Reading a nanobody interface, edit by edit

The target is a polymerase nucleotidyl transferase domain-containing protein from unclassified Betaproteobacteria, possibly just one domain of it. The site is mostly helical, with nonpolar side chains lying among polar and charged ones.

Target sequence: MRAQVLAQKPLLRAVAARHGVRSLALFGSAARGEARAASDLDFLVELEEGRSLVDLVGVKQDLEALFGRPVDAFTRASLRPEVRAAARADLVRII

Starting nanobody: QVQLVESGGGLVQPGRSLRLSCAASGYTGTIYYAAWYRQAPGKQRELVASIIEDDITGYADSVKGRFTISRDNGKNTVYLQMNSLKPEDTAVYYCNVRFKHYWGQGTQVTVSS

Computed backbone of the complex, before any changes:
């Protein structure tokens, strides 16, 4: 799954531009290459200033349309500190 | 039963244009994601263009500005407009609907003098 997500980088840049995303990264099982076919994809999203949860929902919806599977989109603030620290080890930067 | 049928390939001279079509017969619902891939002899299949819904598109650097992906909301059909064709665009072109799920059998595009 990791390589398949990275291959979509041009489309992911377009999603980011639409919703005001400063950075986008994959983490969790898909980033580690351990994702099962039914597993959610977990993305860490940094939004530009002035963006809101509406933009985050838009990112989630577009990524779900792209990948045809459940997507969770998180900001740093929405991750508990211990989860955030663990995610840093797995982080695959896309944008 | 979903079947993707590509058409519009052929032999053309450099600098000319082709429009590929991919009709998704038997597909129920809305095509949210579609893509075109290509595979040249001796090379791996590569992503050329992708689209979600009608308006978010992505392109490989080698085709950006020359190729345009689109889809027809009413016909479950995906298109690839290929302008300013070069010999290095020679490949079998494959349509994909739903991320890597449904594939066409491919259409040959040959760009040669």
């Amino acid at each position: 799954m990791r390589a398949q997500v990275l291959a979509q980088k041009p489309l992911l840049r377009a999603v980011a531009a639409r919703h005001g995303v400063r950075s986008l990264a994959l983490f969790g099982s898909a980033a580690r290459g351990e994702a099962r076919a039914a597993s959610d994809l977990d993305f860490l999203v940094e939004l530009e200033e002035g963006r809101s949860l509406v933009d985050l929902v838009g990112v989630k919806q577009d990524l779900e349309a792209l990948f045809g599977r459940p997507v969770d989109a998180f900001t740093r603030a929405s991750l508990r500190p211990e989860v955030r620290a663990a995610a840093r080890a797995d982080l695959v930067r896309i944008i | 039963q979903v079947q993707l049928v590509e058409s519009g390939g052929g032999l053309v001279q450099p600098g000319r244009s082709l429009r590929l079509s991919c009709a998704a017969s038997g597909y129920t619902g809305t095509i949210y994601y579609a893509a075109w891939y290509r595979q040249a002899p001796g090379k791996q299949r590569e992503l050329v263009a992708s689209i979600i819904e009608d308006d978010i598109t992505g392109y490989a650097d080698s085709v950006k500005g020359r190729f345009t992906i689109s889809r027809d909301n009413g016909k479950n059909t995906v298109y690839l407009q290929m302008n300013s064709l070069k010999p290095e665009d020679t490949a079998v072109y494959y349509c994909n609907v739903r991320f890597k799920h449904y594939w066409g059998q491919g259409t040959q595009v040959t760009v040669s003098s």

Every structure and binding effect described here is a computed prediction, with nothing measured. Numbering runs sequentially along each chain, not by an antibody scheme. Edits are always to the binder, and each candidate is compared with the parent, the best design so far.

1. Q: Tyr33, in CDR1, hydrogen-bonds to the target's Gln8 and rests against Gln8, Leu11 and Leu66. What does Tyr33 to Phe do? A: The candidate scores far below the parent and has no reliable docked position. The ring remains, so the missing hydroxyl probably matters.

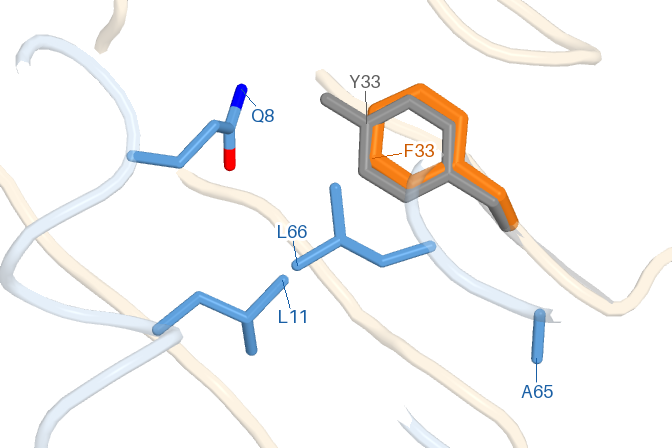
Tyr33 to Phe near target Gln8, Leu11 and Leu66, with the old side chain gray, the new one orange and target residues blue. Throughout, dashed lines are the polar contacts of just the one model drawn; the description keeps to bonds found in a majority of the models.

2. Q: Phe99, in CDR3, lies against the target's Gln4, Gln8, Leu66 and Phe67. What about Phe99 to Val? A: This is predicted to impair binding severely, leaving the placement uncertain. Valine is likely too short to span that surface.

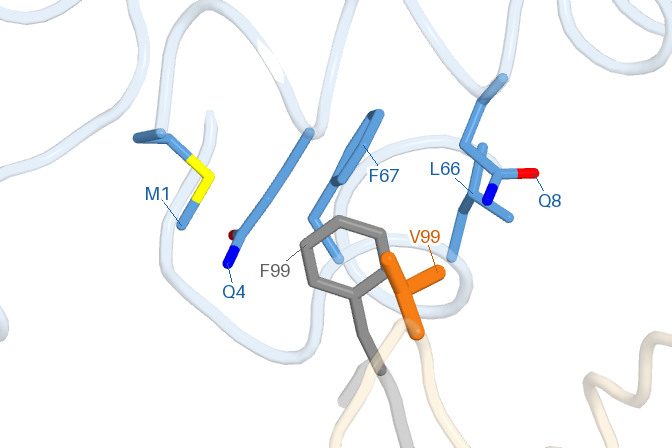
Phe99 to Val beside target Gln4, Gln8, Leu66 and Phe67.

3. Q: How does Tyr33 to Leu fare beside the target's Gln8, Leu11 and Leu66? A: It is predicted to destabilize the complex greatly, and no convincing pose emerges. Leucine offers neither a flat ring nor a hydrogen-bonding group, which may explain it.

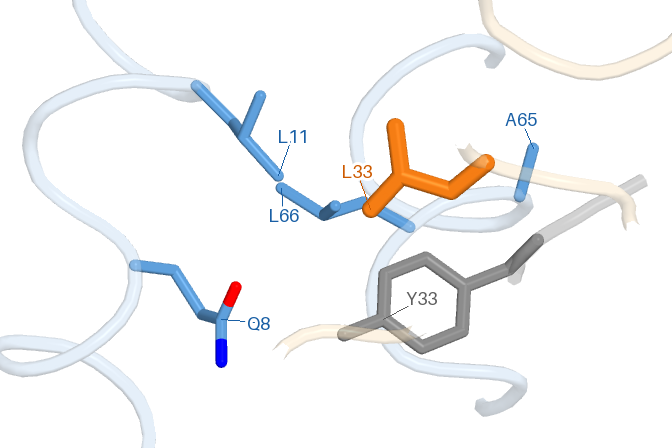
Tyr33 to Leu near target Gln8, Leu11 and Leu66.

4. Q: Ile56, in CDR2, nestles against the target's Leu11, Ala14, Val15 and Arg18. What if Ile56 to Arg accompanies Tyr33 to Thr, at the Gln8 contact? A: The pair scores far below the parent, with no dependable pose. Threonine has little reach, and arginine brings positive charge toward target Arg18; either could be responsible.

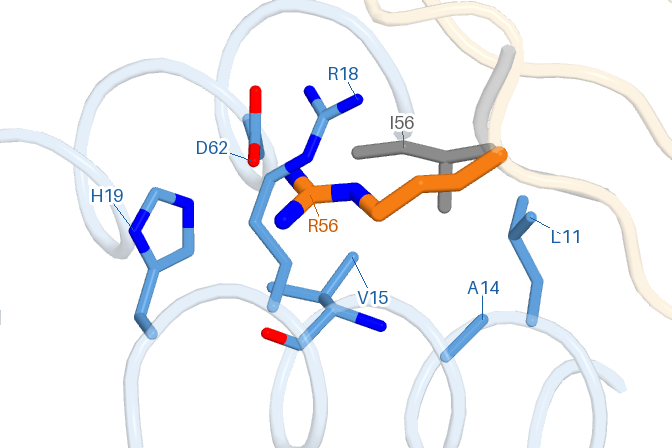
Ile56 to Arg among target Leu11, Ala14, Val15 and Arg18.

5. Q: What does Ile56 to Phe do alone on that largely nonpolar patch? A: Predicted binding is badly impaired, and the docking becomes doubtful. Phenylalanine is hydrophobic too, so its bulk or shape is the likely problem.

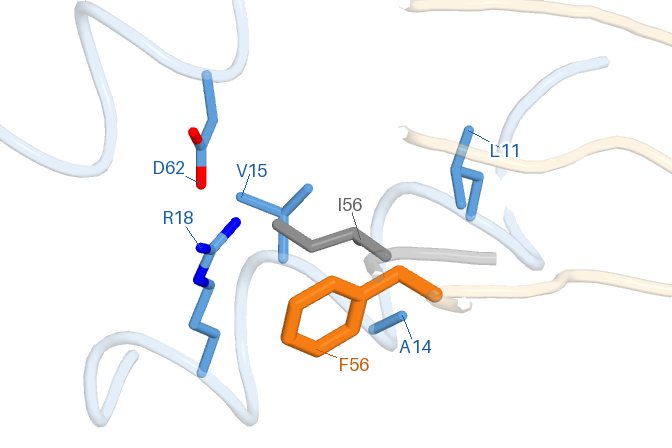
Ile56 to Phe among target Leu11, Ala14, Val15 and Arg18.

6. Q: Lys100, in CDR3, leans on the target's Gln4. What follows from Lys100 to Val? A: The edit is predicted to improve binding, and this candidate becomes the parent. Valine keeps the Gln4 contact. Binder Tyr37 gains a hydrogen bond to target Gln8, while binder Leu47 and Phe99 reach target Pro10 and Val5, respectively. Shedding a long, charged side chain may let the binder settle closer.

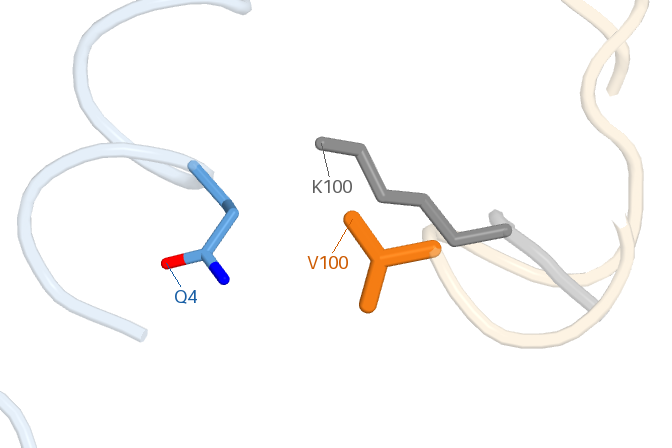
Lys100 to Val next to target Gln4.

7. Q: Ile56 covers the target's Leu11, Ala14, Val15 and Arg18. How does Ile56 to Val compare? A: It scores far below the parent and cannot be placed with confidence. Valine is only one carbon smaller, which suggests that this patch needs a close fit.

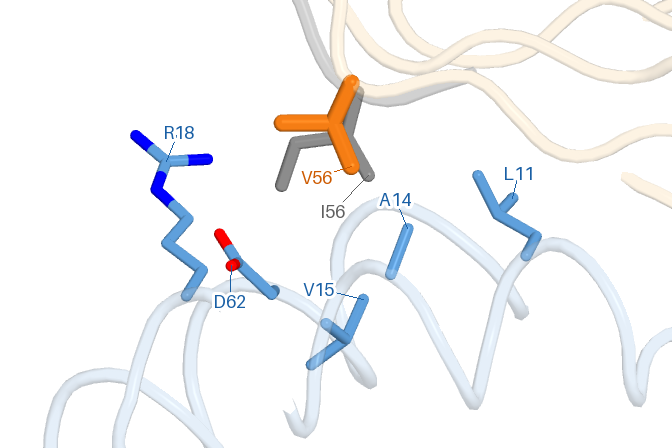
Ile56 to Val facing target Leu11, Ala14, Val15 and Arg18.

8. Q: Ser50, in CDR2, hydrogen-bonds to the target's Gln8 in the current parent. What happens with Ser50 to Val? A: The model predicts a strongly destabilized complex of uncertain geometry. Valine removes a hydroxyl and adds branched, nonpolar bulk that may crowd the glutamine.

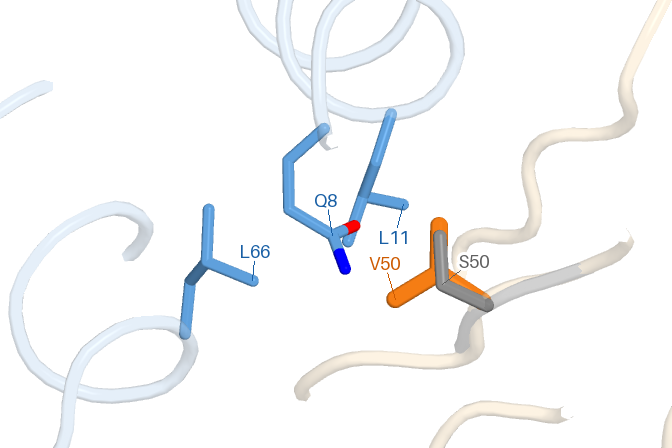
Ser50 to Val near target Gln8, Leu11 and Leu66.

9. Q: Tyr33 contacts the target's Gln8 and Leu66, and Phe99 now touches its Met1, Gln4, Val5, Gln8 and Phe67. What of Tyr33 to Ser with Phe99 to Tyr? A: Together they are predicted to impair binding greatly, with no trustworthy pose. Serine may hold its hydroxyl too far from Gln8, or the new hydroxyl at 99 may fit poorly.

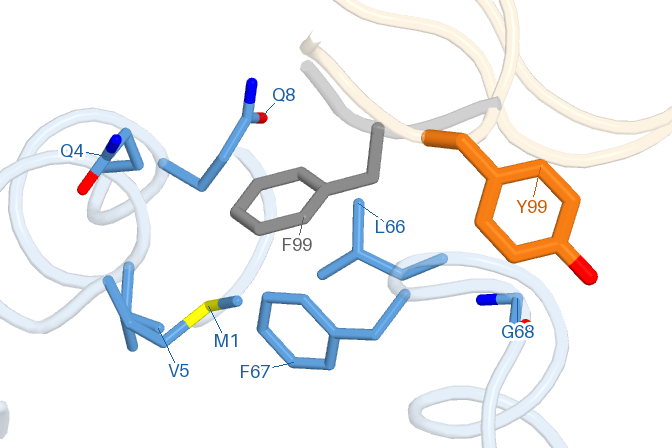
Phe99 to Tyr near target Met1, Gln4, Val5, Gln8 and Phe67.

10. Q: What does Phe99 to Ile do against those same target residues, from Met1 to Phe67? A: The candidate falls far below the parent in score, its placement unresolved. As with valine, a branched aliphatic group seems a poor substitute for a broad ring.

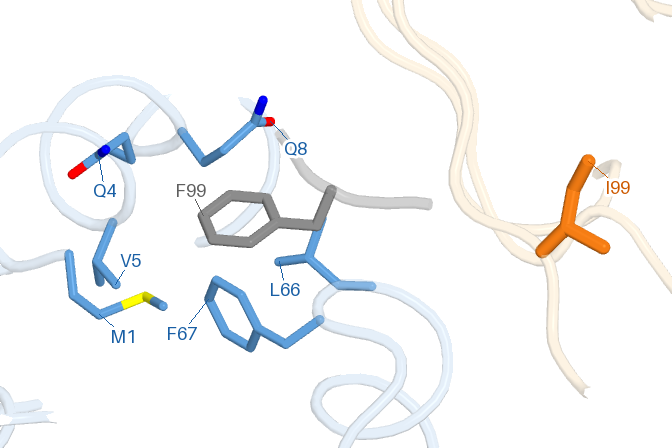
Phe99 to Ile near target Met1, Gln4, Val5, Gln8 and Phe67.

11. Q: Phe99 and Val100 both touch the target's Gln4. How do Phe99 to Met and Val100 to Leu work together? A: They are predicted to destabilize the complex sharply, and no firm pose results. Losing the ring is a plausible cause, though the leucine is not tested alone.

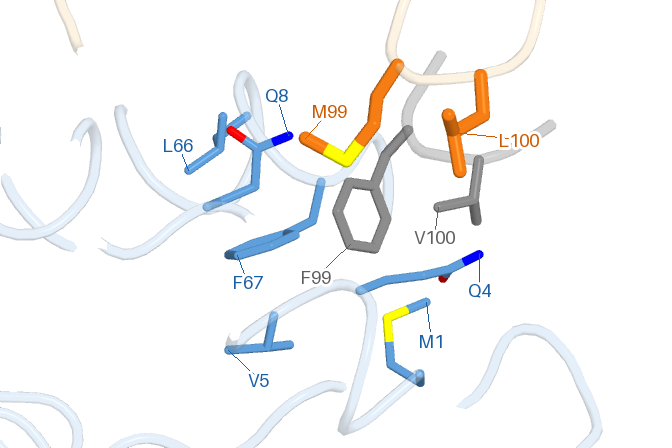
Phe99 to Met and Val100 to Leu near target Met1, Gln4, Gln8 and Phe67.

12. Q: Tyr32, in CDR1, only grazes the target's Ala65. What if Tyr32 to Ile joins Phe99 to Tyr, beside target Phe67? A: This candidate scores far below the parent, without a credible docking. Both candidates with Tyr99 fare badly, casting suspicion on its hydroxyl, but each carries another edit.

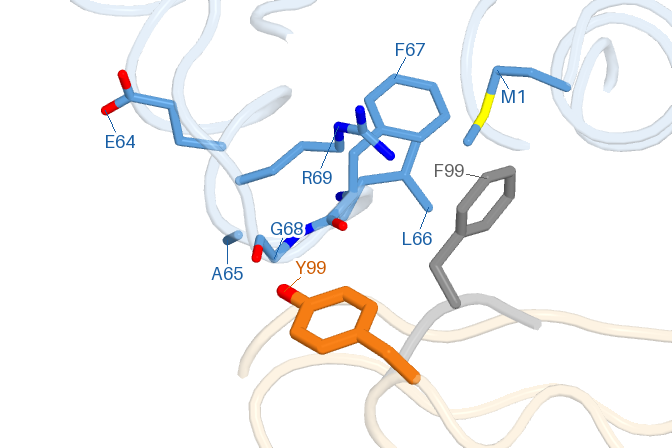
Phe99 to Tyr near target Met1, Ala65, Leu66 and Phe67.

13. Q: Tyr32 brushes the target's Ala65, and Asp55, in CDR2, forms a salt bridge with its Arg18. What comes of Tyr32 to Trp with Asp55 to Glu? A: Binding is predicted to be much impaired, and the pose is unreliable. Both side chains grow and might crowd the interface, but the contacts do not identify a cause.

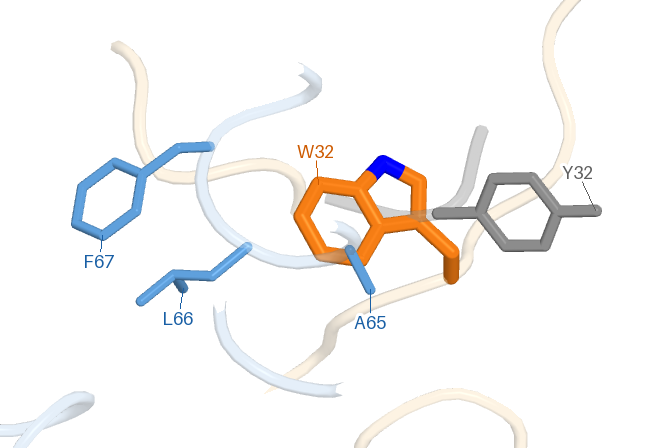
Tyr32 to Trp near target Ala65, Leu66 and Phe67.

14. Q: Tyr59 makes marginal contact with the target's Pro10, while Phe99 sits against its Met1, Gln4, Val5, Gln8 and Phe67. What about Tyr59 to Ser with Phe99 to Leu? A: The pair scores far below the parent and yields no settled pose. That fits a need for the ring at 99, although Ser59 could contribute.

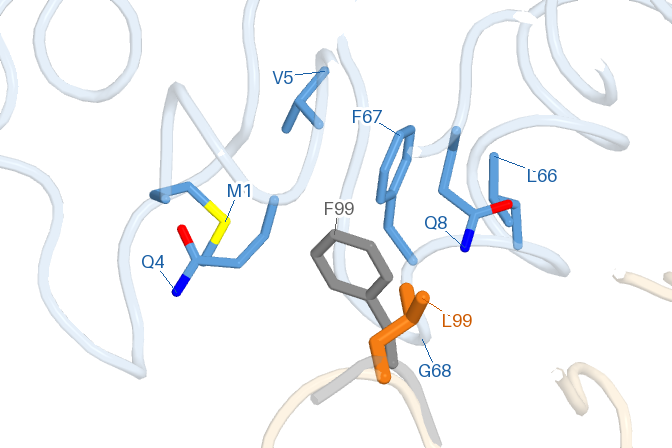
Phe99 to Leu near target Met1, Gln4, Val5, Gln8 and Phe67.

15. Q: Asp54, in CDR2, has no lasting contact with the target. What does Asp54 to Ser do? A: It is predicted to stabilize the complex greatly and is carried into a new parent. Ser54 hydrogen-bonds to target Asp62, and binder Tyr32 sits more firmly on target Ala65. Replacing a repelling negative charge with a hydrogen-bond donor probably explains the gain, which comes even though binder Asp55 loses its salt bridge to target Arg18.

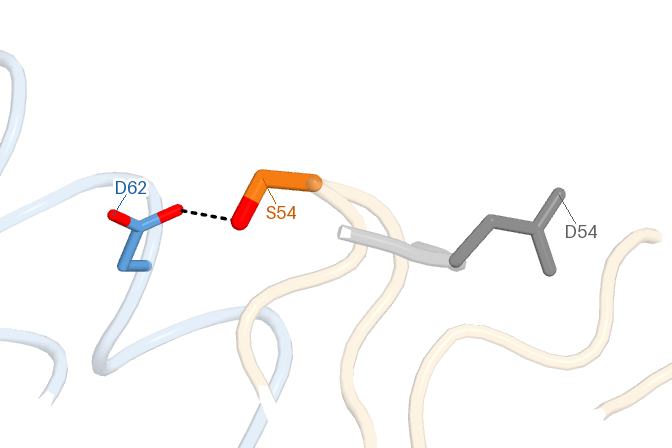
Asp54 to Ser beside target Asp62.

16. Q: Val100 rests on the target's Gln4. What is the effect of Val100 to Pro? A: The score drops far below the parent's. Proline makes no stable target contact, and binder Tyr37, Leu47 and Ser50 all lose touch with target Gln8. Binder Tyr33 and Phe99 pick up target Leu11 and Gly68, respectively. Proline's constrained backbone may reshape CDR3 and shift the binder.

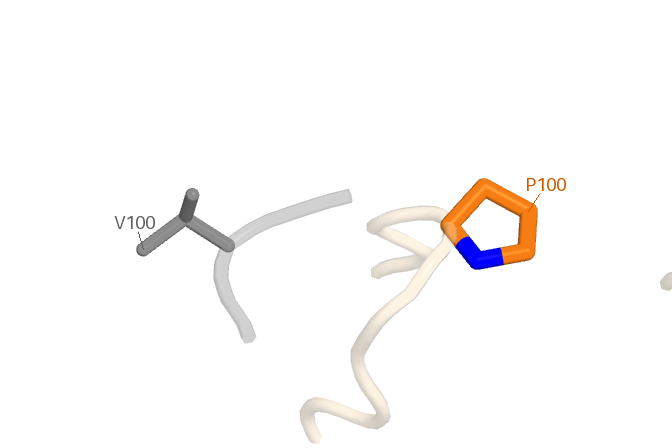
Val100 to Pro, with no target residue close enough to be drawn.

17. Q: Tyr33 bonds to the target's Gln8 and touches Leu66, while Phe99 meets its Met1, Gln4, Val5, Leu66 and Phe67. How do Tyr33 to Trp and Phe99 to Ile fare? A: They are predicted to impair binding heavily, leaving no clear pose. Ile99 already did poorly alone in an earlier parent, so this says little about tryptophan.

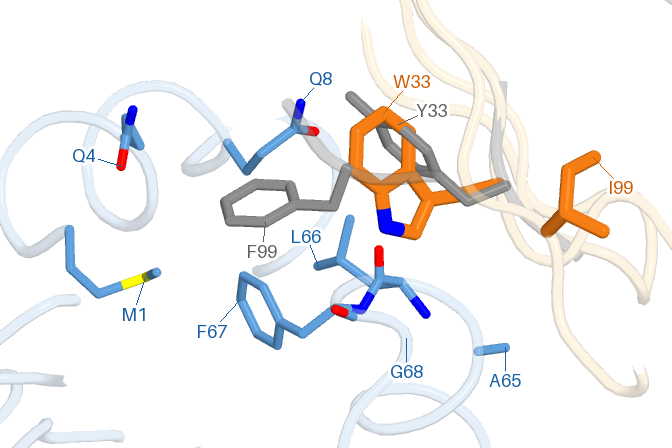
Tyr33 to Trp and Phe99 to Ile near target Gln4, Gln8, Leu66 and Phe67.

18. Q: Tyr32 lies against the target's Ala65, and Val100 against its Gln4. What happens with Tyr32 to Lys and Val100 to Asn? A: The candidate scores above the parent and replaces it. Lys32 keeps the Ala65 contact, Asn100 just skims Gln4, and binder Phe99 regains target Gln8. Binder Tyr37 and Ser50 lose their hydrogen bonds to Gln8, and binder Leu47 leaves target Pro10. These contacts do not explain the gain, and neither edit can be credited alone.

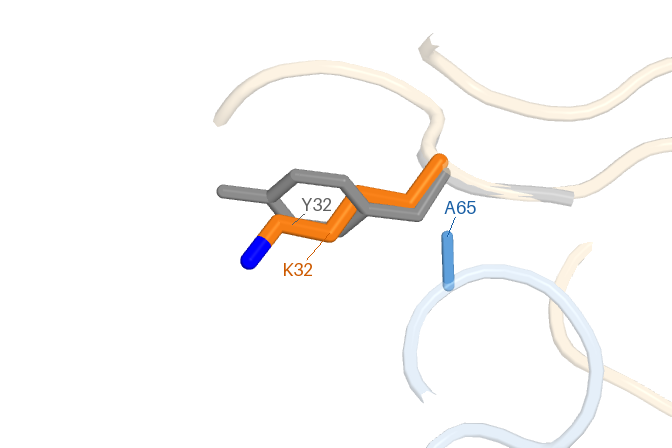
Tyr32 to Lys next to target Ala65.

That last candidate is the best overall, scoring far above the start with a confidently predicted interface. Its net edits are Tyr32 to Lys, Asp54 to Ser and Lys100 to Asn.

Final nanobody: QVQLVESGGGLVQPGRSLRLSCAASGYTGTIKYAAWYRQAPGKQRELVASIIESDITGYADSVKGRFTISRDNGKNTVYLQMNSLKPEDTAVYYCNVRFNHYWGQGTQVTVSS

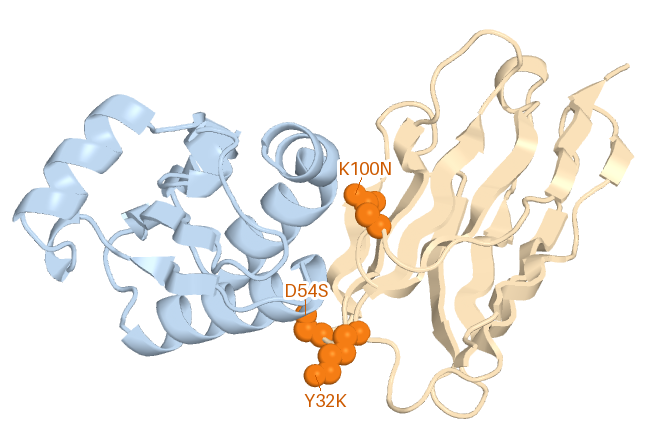
The final complex, with the target pale blue, the binder pale orange and side chains that differ from the start as orange spheres.

What does this target want? The predictions favor binder Tyr33, with a hydroxyl for target Gln8 and a ring for Leu66; binder Phe99, spread across target Met1, Gln4, Gln8, Leu66 and Phe67; and binder Ile56, fitted to target Leu11, Ala14, Val15 and Arg18. Even conservative replacements at these positions score far lower. Binder Leu47 and Ile52 add nonpolar packing but are never varied.

Opposite target Asp62, the predictions favor a small, neutral hydrogen-bond donor, serine, over aspartate at binder position 54. Positions 32 and 100 allow more freedom: lysine and asparagine work together there, and valine outscores lysine at 100. Proline at 100 and valine at 50 are best avoided. The salt bridge from binder Asp55 and the hydrogen bonds from binder Tyr37 and Ser50 appear dispensable, since the best design has none of them.